# Interface mutations in a minibinder against a Bacteroidota pyruvate kinase

The target is a pyruvate kinase from Bacteroidota, and the sequence used may be a single domain of it. The site consists mainly of loops and neighboring strands.

Target sequence: MRQLKVGDKLYNTKQEGFNDFVRYSFSEVVRLTKTLAVLRNGVKLINQPRISYITEDIGYSVNRQKGVHWHLVSLEAIRKAQIENEKIAAYEWFENKKFSLQEKQWIYKQFKKMSEGEQ

Starting minibinder, 91 residues: LYREILGVFEEMEREFARLKGFTPEDKRQFRDMFREGQRMAREGADAKAFVALFMRMRKEFVKVAKTAEARRVFNPLARRLYQLIMELADQ

All structures and outcomes here come from computed predictions rather than measurements. Each mutant is compared with its parent, the best design so far. Target residues are labeled as such, and all others belong to the binder.

In the starting design, M12, F54, M57, R58, F61, F74 and A78 gather around target F18, which lies in a loop. Binder helices 3 and 4 supply most of the interface and extend to target I54 and the segment around target G67.

## The target F18 loop and its surroundings

The A47W/R58K/A78Y mutant's predicted engagement with the target fades sharply. In the parent, A47 grazes target Y53 and I54, R58 makes polar bonds to target Q15, N19 and D20, and A78 lies against target G17 and F18. The mutant has no reliable bound structure. A tyrosine at 78 may crowd the loop, although its effect is not isolated.

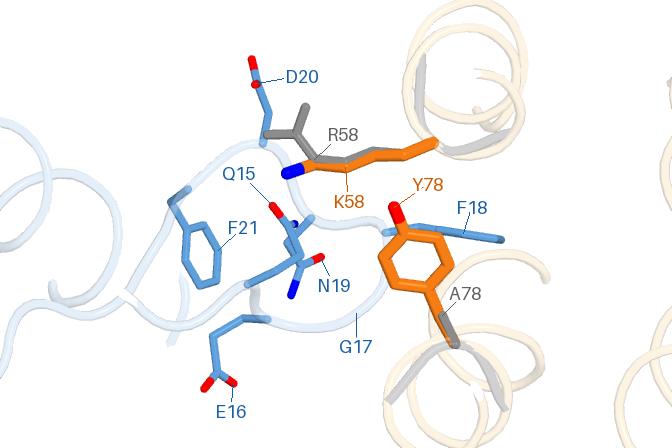
R58K and A78Y overlaid on the parent's pose near target Q15 to F21, with old side chains in gray, new ones in orange and target residues in blue. The close-ups each come from a single predicted structure, whose polar contacts are dashed; the text goes by what most predictions agree on, which may be fewer bonds.

For V51H/R58K/R79G, modelled binding is stronger than the parent's. On helix 3, H51 keeps valine's contact with target I54, while K58 retains target Q15 and F18 but gives up the bonds to target N19 and D20. G79 on helix 4 loses a salt bridge to target E16. Elsewhere, D46 and A47 now reach target Y53, and E87 meets target K66, so a small shift in seating may outweigh the losses. All three mutations are carried forward.

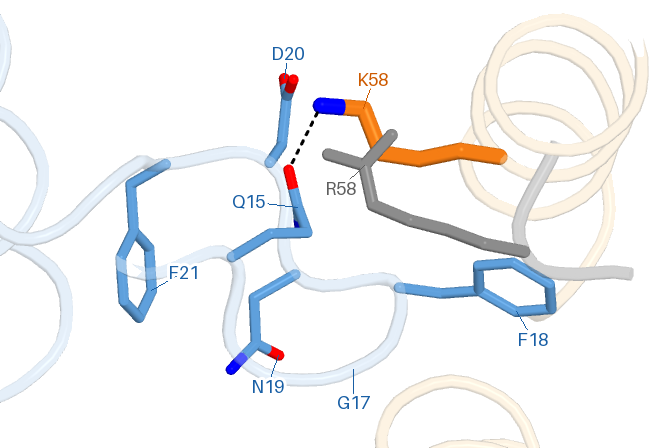
R58K beside target Q15, F18, N19 and D20.

In the K48I/M57F/D90T mutant, predicted recognition of the target is far poorer. The parent's K48 rests on target Y53 and its M57 on target F18. D90, at the end of helix 4, forms a salt bridge with target R50 and hydrogen bonds with target H69 and the target G67 backbone. Threonine lacks the charge for that bridge, but with no dependable placement of the mutant, the cause remains open.

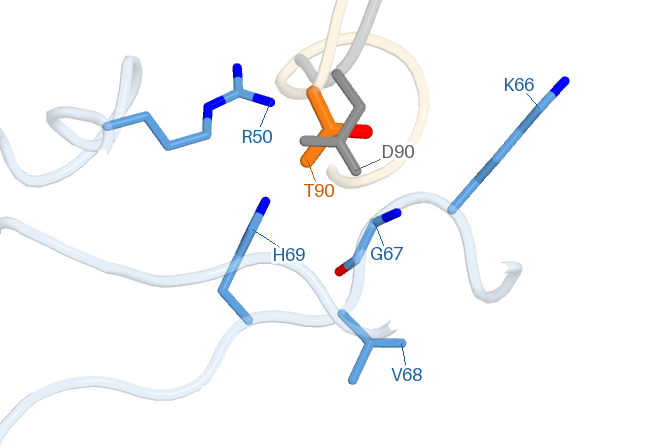
D90T overlaid on the parent's pose near target R50, G67 and H69.

F54H/K58V/F74L appears to impair binding in the prediction. H54 only brushes target Q15 and F18, where phenylalanine packed, and V58 cannot make lysine's hydrogen bond to target Q15. L74 still touches target F18, while the distant contacts of D46, A47 and K48 with target Y53 disappear. A looser, more polar wall at 54 is one plausible contributor.

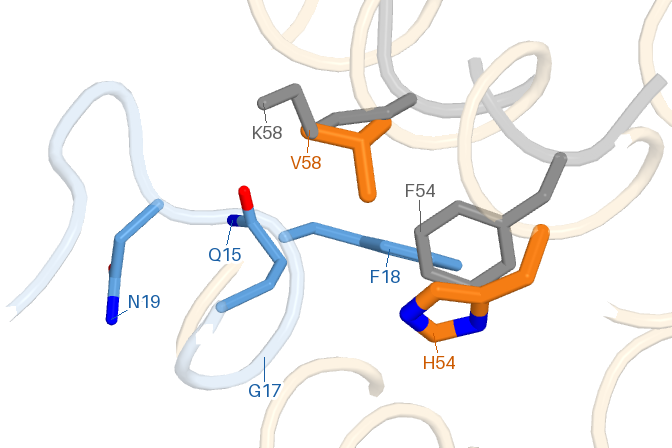
K58V and F54H beside target Q15, G17, F18 and N19.

According to the prediction, K58R/A78R likely diminishes binding greatly, and no credible complex emerges. K58R replaces a lysine touching target Q15 and F18 with the arginine that the starting design accommodates. Suspicion therefore falls on A78R, which puts a long, charged side chain where a methyl group fits against target G17 and F18.

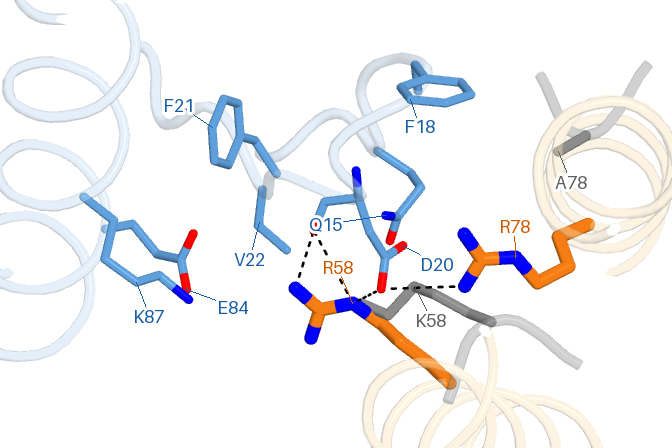
K58R and A78R with target Q15, F18, D20 and F21.

Applied to the parent, K58A/F61A disfavors predicted binding. Both helix 3 alanines still touch target F18, but position 58 loses its hydrogen bond to target Q15, and N75 loses its bond to the target F18 backbone. The short side chains probably enclose the ring less fully and hold the loop less firmly.

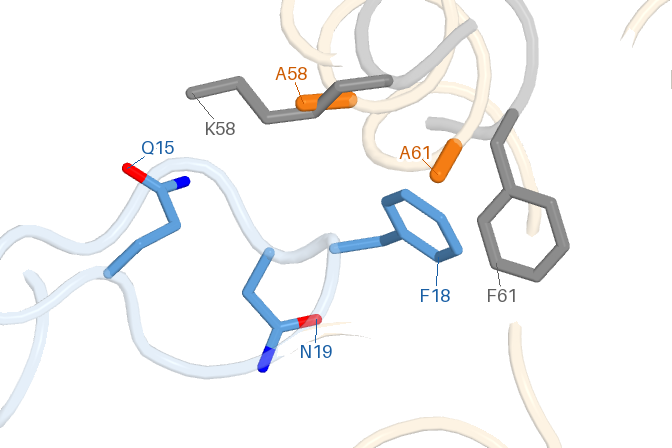
K58A and F61A beside target Q15, F18 and N19.

The M57L mutant's modelled engagement likely remains steady. Leucine packs against target F18 from helix 3 as methionine does, suggesting that either medium-sized hydrophobic side chain serves here. The parent keeps M57.

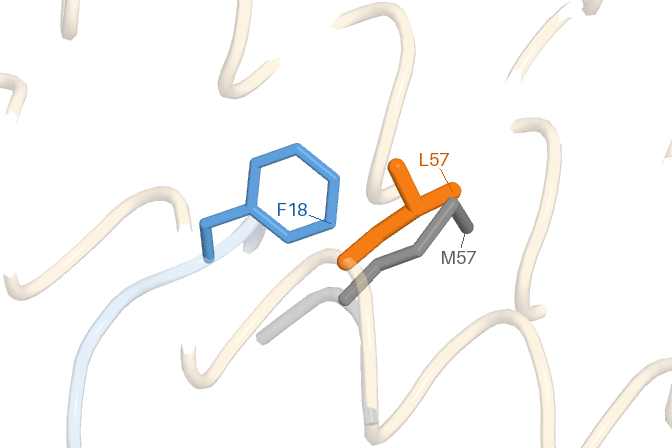
M57L beside target F18.

## The target Y53 edge and binder helix 4

For D46L, computed binding is stronger than the parent's. In the loop before helix 3, aspartate packs against target Y53 and hydrogen-bonds to it, whereas leucine makes no lasting target contact. K48 also loses touch with target Y53. These contacts do not explain the gain. D46L is carried forward.

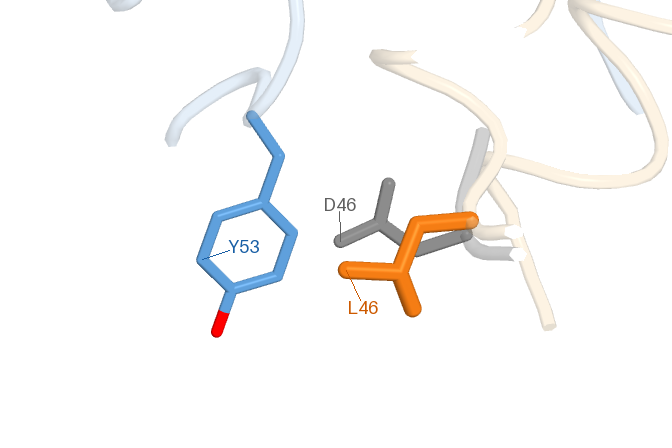
D46L beside target Y53.

In the Y82E/M86E mutant, predicted recognition is much poorer. On the parent's helix 4, Y82 lies against target Q15, and M86 against target I54 and G67. The mutant cannot be placed with confidence. Two glutamates probably remove useful packing surface and introduce charges that are costly to bury.

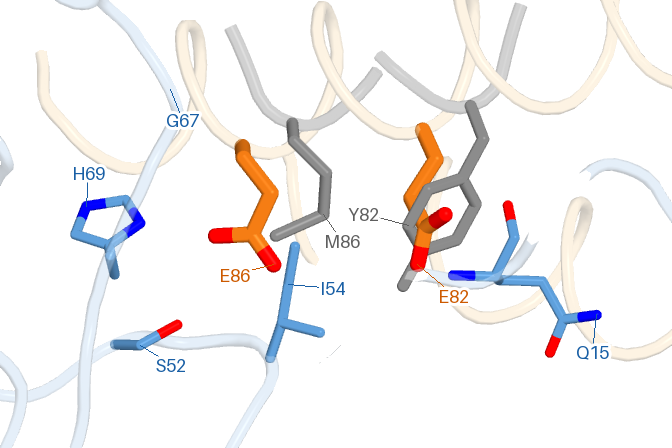
Y82E and M86E with target Q15, I54 and G67.

A78Q/G79S appears to impair modelled binding severely. The parent's A78 sits against target G17 and F18, with G79 just grazing target G17, and the mutant's bound arrangement is uncertain. Tyrosine, arginine and glutamine at 78 all accompany this kind of result. That pattern suggests a tight size limit, though each comes with other mutations.

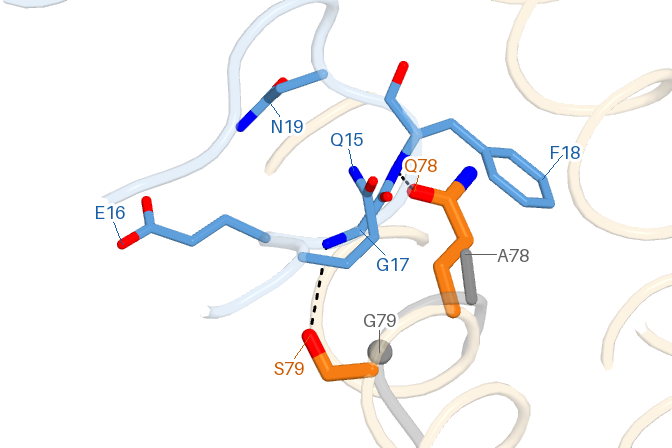
A78Q and G79S with target E16, G17 and F18.

On the computed evidence, Y82A likely diminishes binding by a large margin. Tyrosine packs against target Q15, while alanine has no persistent contact with the target. This single mutation shows that position 82 matters in the predictions, probably because a broad ring spans a gap from helix 4 that a methyl group cannot.

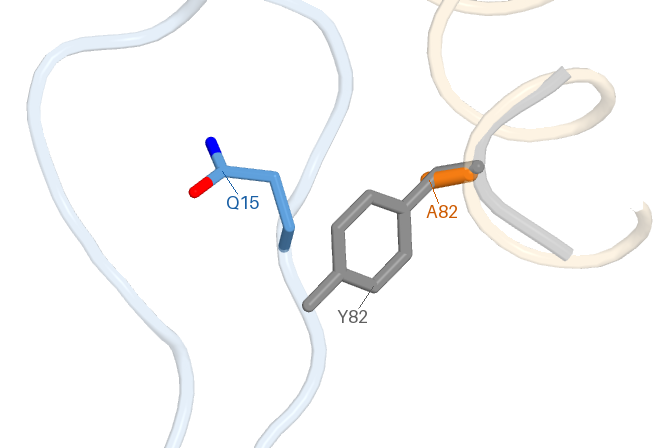
Y82A beside target Q15.

Applied to the parent, H51F/N75S strongly disfavors predicted binding. F51 keeps the contact with target I54 and adds target T55. S75 merely skims target G17, losing asparagine's hydrogen bonds to target N19 and the target F18 backbone. Further along helix 4, Q83 and E87 release target K66, and D90 trades target H69 for target Q65 and K66. Serine may be too short to secure the loop, although H51F may also contribute.

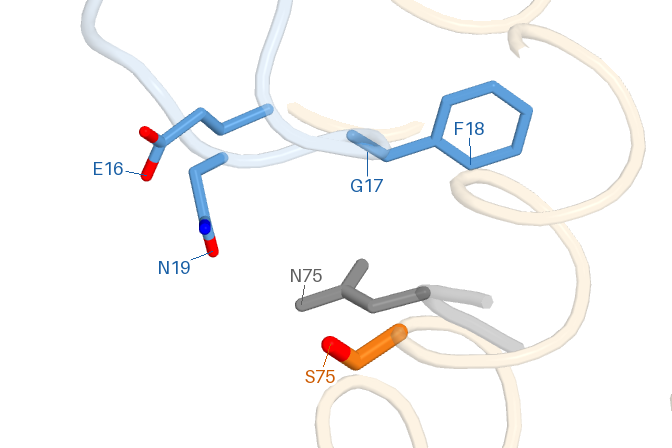
N75S beside target G17, F18 and N19.

## Binder helix 3 and the ends of the binding face

The A47P/F74M mutant's engagement with the target likely intensifies in the prediction. At the start of helix 3, P47 packs against target Y53, where the parent's alanine has no stable contact, and K48 regains that ring too. M74 touches target F18 more lightly than phenylalanine does. Proline suits both the first turn of a helix and an aromatic partner, which may explain the gain, but neither mutation is tested alone. Both are carried forward.

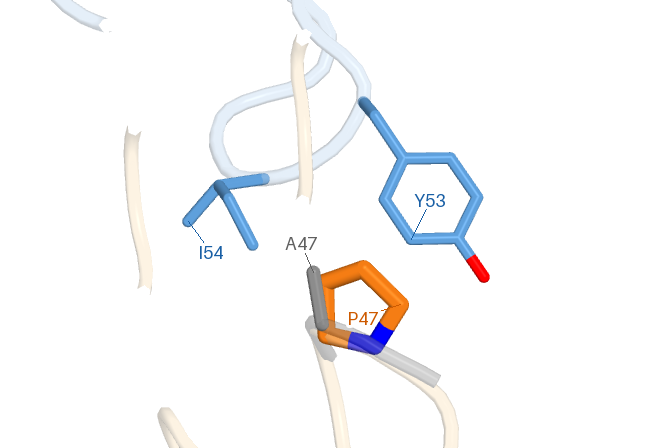
A47P beside target Y53 and I54.

For H51W, predicted binding is weaker than the parent's. Tryptophan still packs against target I54, as histidine does, but D90 loses its salt bridge to target R50. The larger ring may shift the binder enough to disturb the end of helix 4.

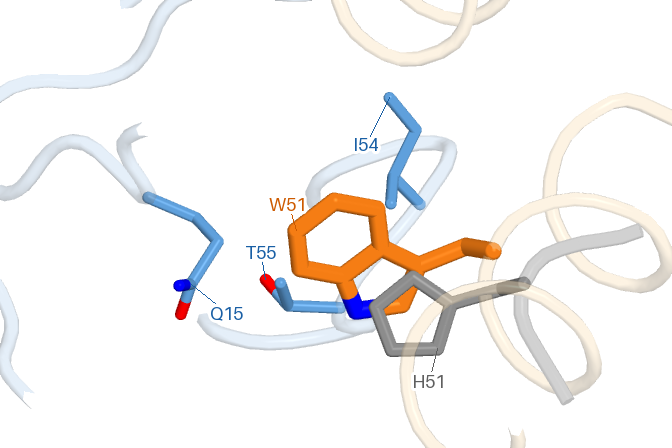
H51W beside target Q15, I54 and T55.

In the L46D/K58M mutant, computed recognition is better. The restored D46 again packs against target Y53 and hydrogen-bonds to it. M58 gives up lysine's bond to target Q15 and lies against target F18 and N19. V62 moves from target D20 to target N19, N75 loses its bond to target N19, and new packing links R71 to target Y91 and D90 to target G67. An uncharged, flexible chain plausibly suits the rim around target F18. The earlier gain from D46L also points toward M58, but it arose in a different parent. Both mutations are carried forward.

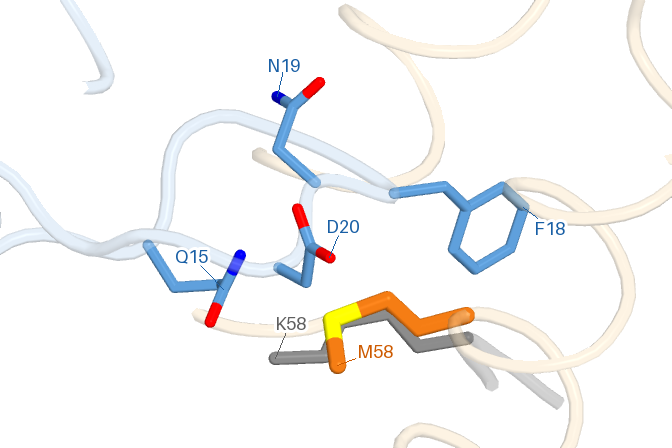
K58M beside target Q15, F18, N19 and D20.

D46S/D90N appears to impair predicted binding. S46 lets go of target Y53. N90 keeps a hydrogen bond to target H69, but loses target G67 and has a backbone hydrogen bond to target R50 in place of the salt bridge. Since asparagine is close to aspartate in shape, the negative charge at 90 may matter, though the two mutations are not separated.

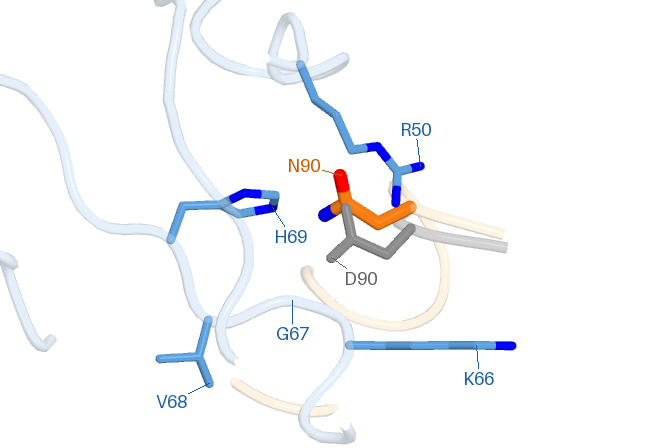
D90N beside target R50, G67 and H69.

As modelled, D32E/M58R/A89G likely has no net effect on binding. Position 32 on helix 2 makes no sustained target contact with either residue. R58 recovers the hydrogen bond to target Q15 while still touching target F18, and N75 bonds to target N19 again. G89 loses most of alanine's packing against target Y53 and I54. Gains and losses may cancel, and the parent is retained.

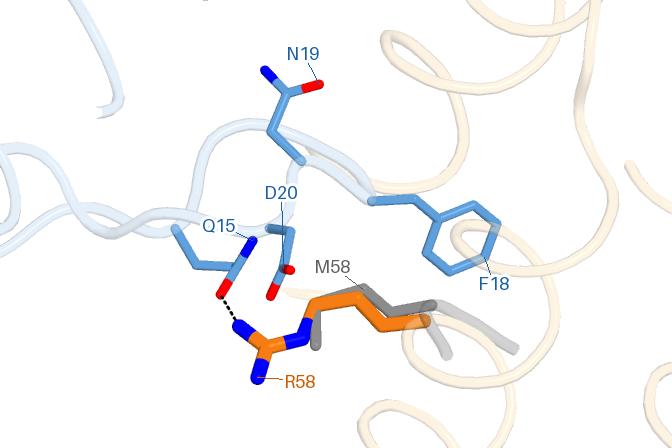
M58R beside target Q15, F18, N19 and D20.

Applied to the parent, P47K/H51F heavily disfavors predicted binding and leaves no trustworthy bound structure. The mutations replace the helix 3 residues that rest on target Y53 and I54. Lysine may fit the tyrosine ring less well than proline does. However, both mutants containing H51F fall far behind their parents, so P47K cannot take sole blame.

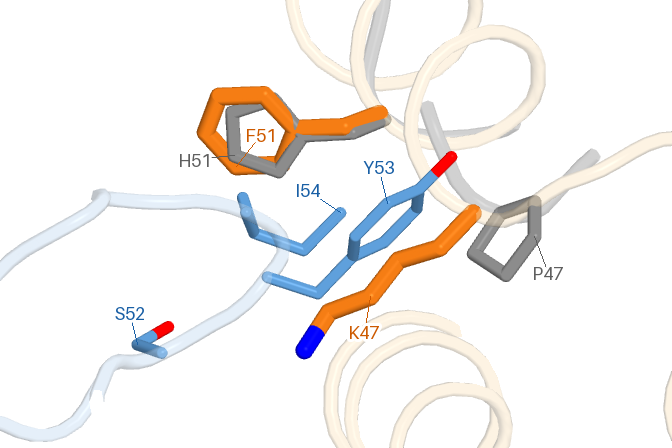
P47K and H51F overlaid on the parent's pose near target S52, Y53 and I54.

The D46S/F54Y/M86F mutant's modelled engagement fades sharply. Y54 keeps its packing against target Q15 and F18 and adds a hydrogen bond to the target G17 backbone. F86 adds target V68 to methionine's contacts. Meanwhile, positions 46, 47 and 48 all lose target Y53. The bulkier side chains may displace that edge, or S46 may fail to hold it, and the added contacts do not compensate.

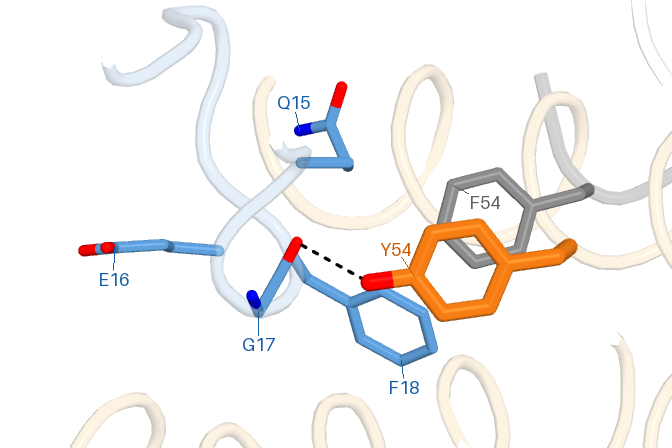
F54Y beside target Q15, G17 and F18.

## The interface as a whole

The best design overall is the L46D/K58M mutant, which ranks far above the start in predicted binding and has a confidently modelled interface. Relative to the start, it carries A47P, V51H, R58M, F74M and R79G.

Final sequence: LYREILGVFEEMEREFARLKGFTPEDKRQFRDMFREGQRMAREGADPKAFHALFMRMMKEFVKVAKTAEARRVMNPLAGRLYQLIMELADQ

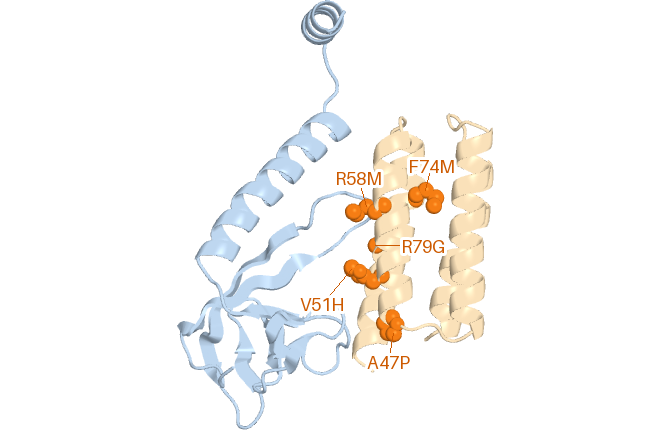
The final complex, with the target in pale blue, the binder in pale orange and side chains that differ from the start as orange spheres.

The predictions favor a hydrophobic pocket around target F18, formed by M12, F54, M57, M58, F61 and A78. Leucine serves about as well at 57, and long side chains fare best at 58, whether methionine, lysine or arginine. Beside the pocket, they favor asparagine at 75 to bond to the target backbone, and tyrosine at 82 against target Q15, a preference supported by a single mutation.

At target Y53 and I54, the favored surface combines P47, H51, M86 and A89. D46 joins it, but its hydrogen bond appears dispensable. Complementary charges flank the packed region, with D90 paired to target R50 and R71 to target E95.

The predictions argue directly against alanine at 82 and tryptophan at 51. On the less certain evidence of combined mutations, they also disfavor enlarging A78, shortening F61 or N75, making F54 more polar, placing glutamates at 82 and 86, and removing the charge at 90. They tend to favor side chains that let the binder meet the target F18 loop, target I54 and target R50 together, over those that add a local contact while others are lost.